# Side-chain swaps in a minibinder against a CRAL-TRIO protein

The target is a CRAL-TRIO domain-containing protein from Chloroflexota.

Target sequence: MGLSVDWGNIEETFIVVKLDLRWSYDDYQQAIALVLQGIRSKNHPVDVIIDVRKAMSNPPNLIGICRDAITKFSHFDTRIVVISNSLFWQTLYSTVQRMMPNMVVDICFTASVDESYTLIEEAQERRRHNHDNNNMARLN

Starting binder: SEYIPASRFGSVDNLVDELQENLEDALDAEGIEVSDDEMEDAVDELRPAARLVFAVGGVTEDDLRDFVDAVVERLR

This is the structural model for those sequences.
Amino acid sequence: MGLSVDWGNIEETFIVVKLDLRWSYDDYQQAIALVLQGIRSKNHPVDVIIDVRKAMSNPPNLIGICRDAITKFSHFDTRIVVISNSLFWQTLYSTVQRMMPNMVVDICFTASVDESYTLIEEAQERRRHNHDNNNMARLN
Amino acid sequence: SEYIPASRFGSVDNLVDELQENLEDALDAEGIEVSDDEMEDAVDELRPAARLVFAVGGVTEDDLRDFVDAVVERLR
């Protein structure tokens, strides 16, 4: 398979997808199914890192893949962090997102692996803070 | 839906012209009237989509229609 899908940590709070040099539409279909299964398997939010830095030969229906991914992720409290060395992936996303103004996705782009972990931790900390505030409000 | 290689359009400008014609036809079919400024804005929205089609190498017929339909919905 021209990509990998693995849990990013022992706590299983985020998934790491890495695209290889060549990846196909069938690879995408298998990957998105595994990612969504991982998200649905937990009683807590699961975030995703997508490392696209090795991808040199993308499948021809990349616009359609992007639309499908936006549709599927719009249903979850999930932060998507894309690790890319170029503006191509951000441009792809922003252009396709304009076709889908009612589909909200929490997505960030970075060139830094370390920043990607920081962005994931920020989302997880924000959810812990919101949970604690709701508990404090309920006690008062 | 059928995949269309970007080369079938010839250029980004040709694809923009085709998308604008499709947009005009769709607006007429829906009875939606737009000003010249609104049409210029709509074409400006379609241009990044046309450039993306060339950057990725092609587009399906359904996705091309969906670019136009998204603009129609905003002009409704």
């Amino acid at each position: 398979m021209g990509l990998s899908v693995d849990w990013g940590n022992i706590e299983e709070t985020f998934i790491v997808v890495k695209l290889d040099l060549r990846w196909s539409y069938d690879d995408y279909q298998q990957a998105i199914a595994l990612v969504l299964q991982g998200i649905r398997s937990k009683n807590h939010p699961v975030d995703v890192i997508i490392d696209v830095r090795k991808a040199m030969s993308n499948p021809p229906n990349l616009i359609g893949i992007c639309r499908d991914a936006i549709t599927k992720f719009s249903h979850f409290d999930t932060r998507i962090v894309v690790i890319s060395n170029s503006l191509f992936w951000q441009t792809l996303y922003s252009t396709v997102q304009r076709m889908m103004p009612n589909m909200v996705v929490d997505i960030c782009f970075t060139a830094s692996v370390d920043e990607s972990y920081t962005l994931i931790e920020e989302a997880q900390e924000r959810r812990r803070h919101n949970h604690d505030n709701n508990n404090m409000a309920r006690l008062n | 839906s059928e995949y269309i290689p970007a080369s079938r359009f010839g250029s980004v400008d040709n694809l923009v012209d085709e998308l604008q014609e499709n947009l005009e036809d769709a607006l007429d079919a829906e009875g939606i009237e737009v000003s010249d400024d609104e049409m210029e804005d709509a074409v400006d929205e379609l241009r990044p989509a046309a450039r993306l089609v060339f950057a990725v190498g092609g587009v399906t017929e359904d996705d091309l229609r969906d670019f136009v339909d998204a603009v129609v919905e905003r002009l409704r």

All structures, and the effect of each swap on binding, are computed rather than measured.

## 1. V59E

V59E, in the binder's second strand, is predicted to be strongly damaging, so the starting binder remains the parent, the best design so far. Val59 only grazes target Ile63, and with glutamate the complex cannot be modelled reliably. A charge probably fits poorly beside this hydrophobic residue.

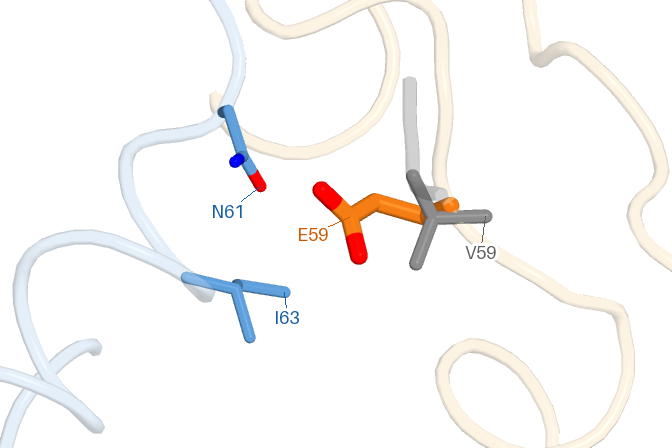
V59E is shown with the old side chain in gray, the new one in orange, and target Asn61 and Ile63 in blue. Only one of the repeated predictions is pictured each time, with dashes for its possible hydrogen bonds; the text follows the consensus of the predictions, so the two can differ.

## 2. A55Y

In helix 2, A55Y is predicted to be damaging and is dropped. Binder Ala55 lies just within reach of target Phe88. The tyrosine design has no dependable bound structure, so crowding by the larger ring is only a possible explanation.

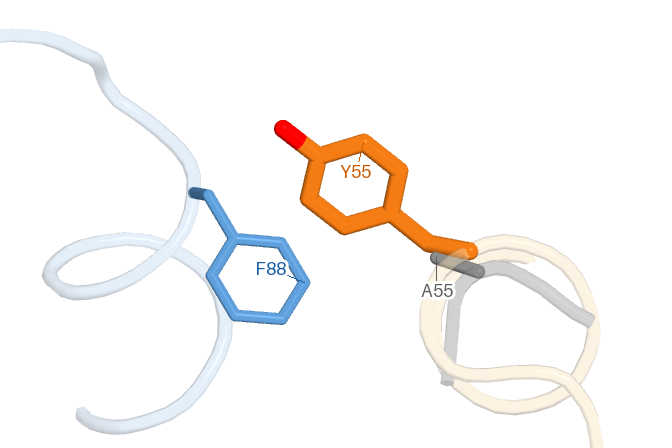
A55Y is shown with target Phe88.

## 3. V56T

The neighboring swap V56T is predicted to be advantageous, and this design becomes the parent. Binder Val56 rests against target Ile63 and Phe88, whereas threonine meets Leu62 and Phe88. Threonine keeps valine's branched shape but replaces a methyl with a hydroxyl. No new hydrogen bond appears, so the benefit may come from shifted packing.

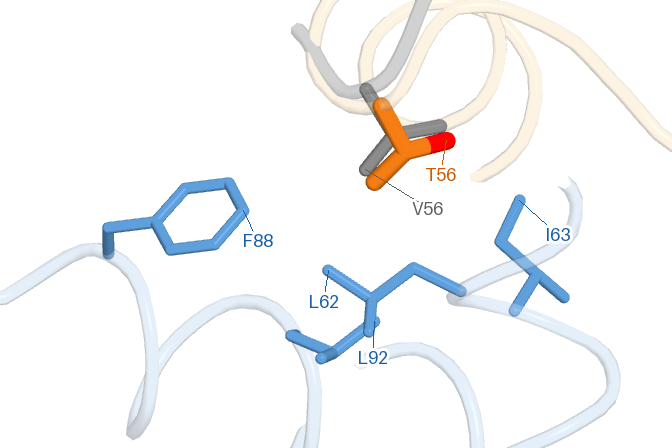
V56T is shown with target Leu62, Ile63, Phe88 and Leu92.

## 4. Y3M

Y3M, in the first strand, is predicted to be highly damaging and is discarded. Binder Tyr3 lies against the target's loop residues Pro60 and Asn61, as does methionine. Aromatic rings often stack well on proline, and a flexible chain may be a poor substitute for that flat face.

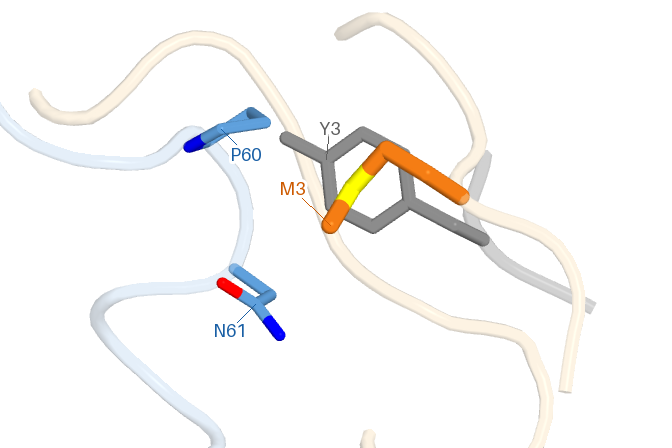
Y3M appears with target Pro60 and Asn61.

## 5. E45I

The helix 2 swap E45I is predicted to be strongly damaging, and the parent stands. Both glutamate and isoleucine make only marginal contact with target Arg98, so the contacts do not explain the result. Losing a longer-range attraction to the arginine is one possibility.

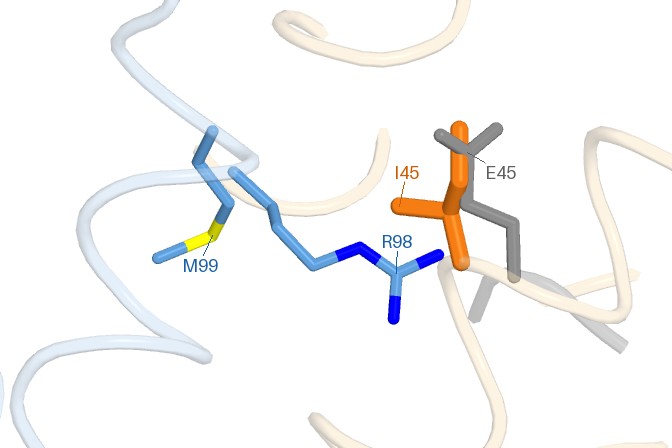
E45I is shown with target Arg98 and Met99.

## 6. F67L

In helix 3, F67L is predicted to be severely damaging and is not kept. The parent's Phe67 spans target Ile63 and Met99, while leucine reaches only Met99. The smaller side chain preserves hydrophobicity but apparently lacks the shape to bridge these residues.

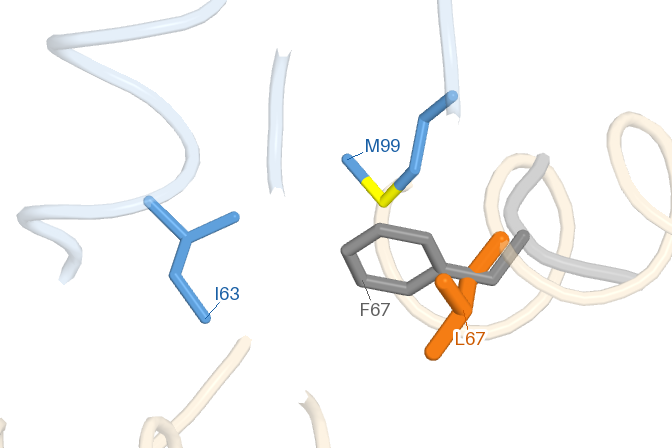
F67L is drawn with target Ile63 and Met99.

## 7. V59I

V59I is predicted to be advantageous and joins V56T in the parent. Where binder Val59 merely brushes target Ile63, isoleucine settles against it. The extra carbon plausibly closes a small gap, which, together with the glutamate result, suggests that this position prefers a hydrophobic side chain.

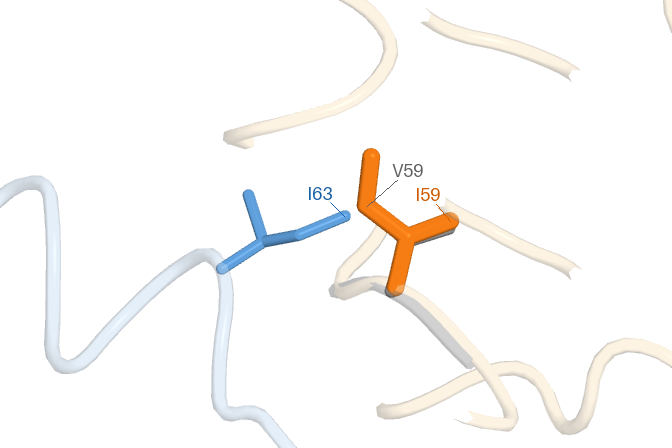
V59I is shown with target Ile63.

## 8. Y3L

Y3L is predicted to be strongly damaging, so the binder keeps Tyr3. Leucine, like tyrosine, contacts target Pro60 and Asn61. Since both leucine and methionine reach these partners yet fare poorly, tyrosine's ring or hydroxyl probably supplies something that hydrophobicity alone does not.

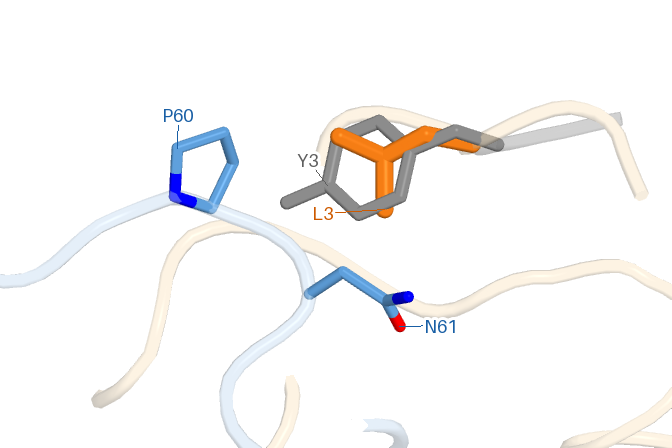
Y3L appears with target Pro60 and Asn61.

## 9. D63G

D63G, in helix 3, is predicted to be damaging and is set aside. Binder Asp63 forms a salt bridge with target Arg67; glycine loses it and has only a faint contact with target Met99. The missing charge pair is the likely cause, although glycine may also loosen the helix.

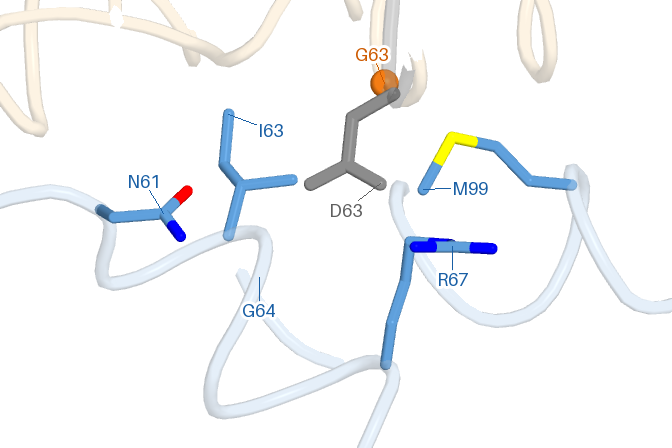
D63G is shown with target Asn61, Ile63, Gly64, Arg67 and Met99.

## 10. T56V

T56V, which restores the original valine with binder Ile59 now present, is predicted to be highly damaging. Thr56 stays. Valine preserves threonine's contacts with target Leu62 and Phe88 and adds Ile63. Binder Tyr3 and Asp63 also gain hydrogen bonds to the backbone of target Pro60 and Gly64, respectively. These gains leave the outcome unexplained, but the exchange favors threonine in both directions.

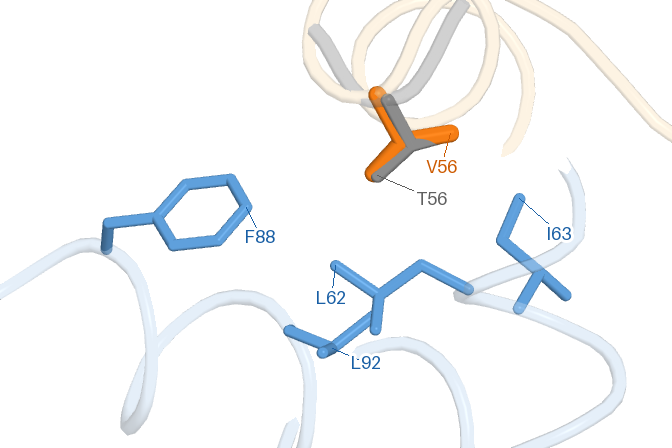
T56V is drawn with target Leu62, Ile63, Phe88 and Leu92.

## 11. F67Y

F67Y is predicted to be strongly damaging and is dropped. In this parent, Phe67 sits against target Thr95 and Met99, whereas tyrosine retains only Met99. The added hydroxyl may be hard to accommodate on this largely nonpolar surface, displacing the ring.

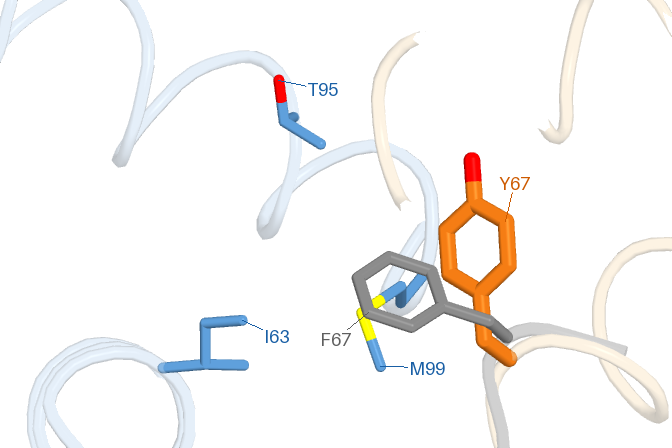
F67Y is shown with target Ile63, Thr95 and Met99.

## 12. A70E

The helix 3 swap A70E is predicted to be advantageous and is carried forward with V56T+V59I. Binder Ala70 touches target Met99, and the longer glutamate extends to Pro101 as well, while binder Phe67 loses contact with target Thr95. No new salt bridge is seen, so the gain may reflect reach more than charge.

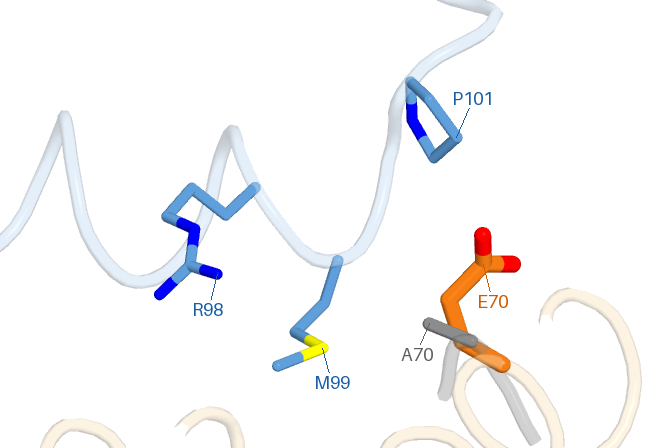
A70E appears with target Arg98, Met99 and Pro101.

## 13. F67Y

Repeated on the parent carrying Glu70, F67Y is again predicted to be strongly damaging and is discarded. Binder Phe67 now contacts target Ile63 and Met99, and tyrosine once more keeps only Met99. Leucine shows the same narrowing, which suggests a site closely fitted to an unsubstituted ring.

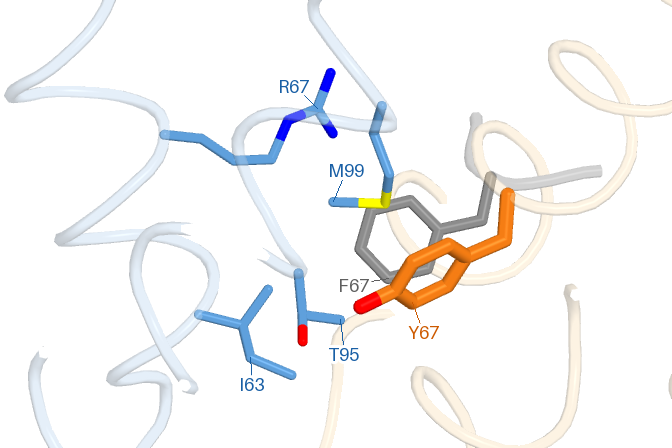
F67Y is shown with target Ile63, Arg67, Thr95 and Met99.

## 14. L52I

In helix 2, L52I is predicted to be damaging, leaving the parent unchanged. Binder Leu52 nestles among target Ile63, Leu92 and Thr95, and isoleucine adds Phe88 and Thr91 to these. Binder Ala55 and Phe67 gain contact with target Phe88 and Thr95, respectively, but binder Asp63 loses its packing against target Arg67. Branching nearer the backbone may strain or shift the helix enough to outweigh the wider contact.

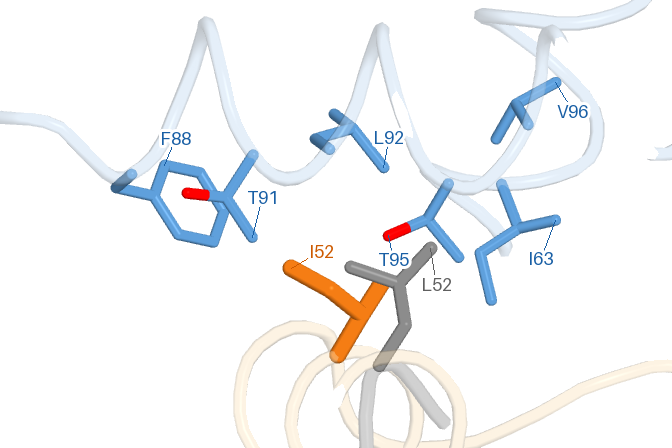
L52I is drawn with target Ile63, Phe88, Thr91, Leu92, Thr95 and Val96.

## 15. V71I

V71I, in helix 3, is predicted to be damaging and is not adopted. Neither side chain makes lasting contact with the target, yet binder Asp63 no longer packs against target Arg67. The effect is probably indirect, with the added bulk nudging the helix.

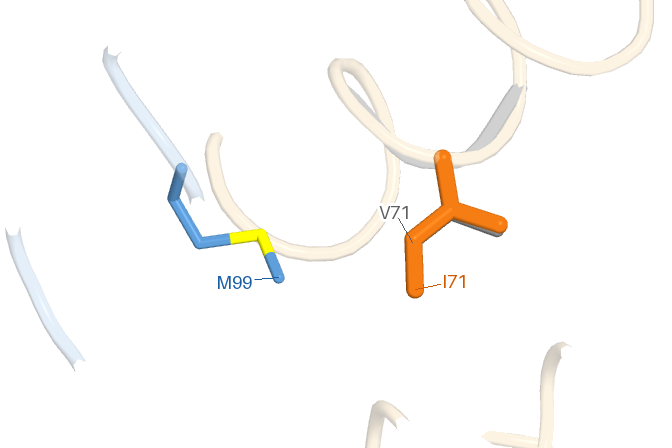
V71I is shown with target Met99.

## 16. R74H

R74H, further along helix 3, is predicted to be severely damaging, and the parent is retained. Binder Arg74 forms a hydrogen bond with the backbone of target Arg98, whereas histidine has no persistent target contact. The shorter side chain presumably cannot span the distance.

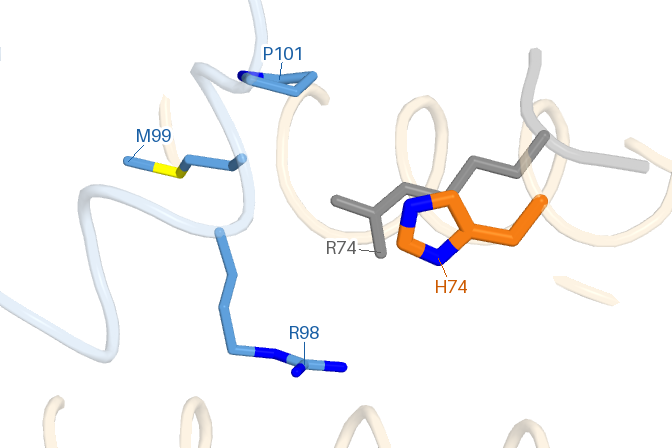
R74H appears with target Arg98, Met99 and Pro101.

## Final design

The best design carries V56T+V59I+A70E. Together these swaps are predicted to be strongly advantageous over the starting binder, and the interface is modelled with confidence.

Final binder: SEYIPASRFGSVDNLVDELQENLEDALDAEGIEVSDDEMEDAVDELRPAARLVFATGGITEDDLRDFVDEVVERLR

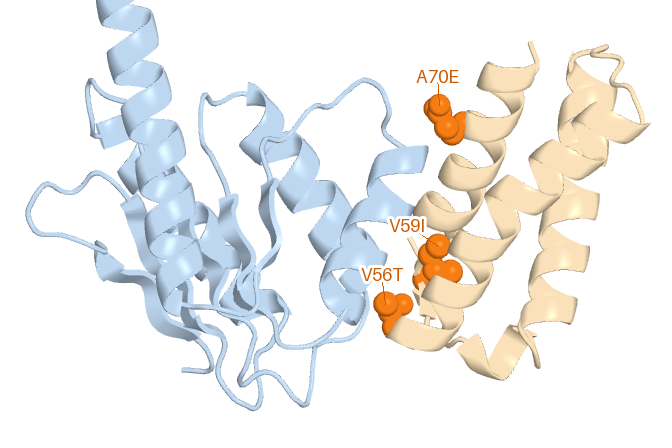
The whole final complex is shown with the target in pale blue, the binder in pale orange, and side chains that differ from the start as orange spheres.

## What the target wants from a binder

The predictions favor closely fitted hydrophobic side chains around target Ile63. These are binder Ile59, Leu52, which also covers target Leu92 and Thr95, and binder Phe67, which bridges to target Met99. At binder position 56, threonine is preferred to valine against target Leu62 and Phe88.

Around this core, they favor binder Tyr3 against target Pro60 and Asn61, and an acidic binder Asp63 paired with target Arg67. Binder Asp66 pairs with the same arginine, although no swap tests it. Long side chains appear to suit the end of helix 3, where binder Glu70 reaches target Met99 and Pro101, and binder Arg74 reaches the backbone of target Arg98.

On the binder, the predictions disfavor aliphatic replacements for Tyr3, leucine or tyrosine at 67, a negative charge at 59, a large ring at 55, glycine at 63 and histidine at 74. They also disfavor isoleucine at 45, 52 and 71. Added contacts do not guarantee better predicted binding, and positions with little target contact are not necessarily free to change.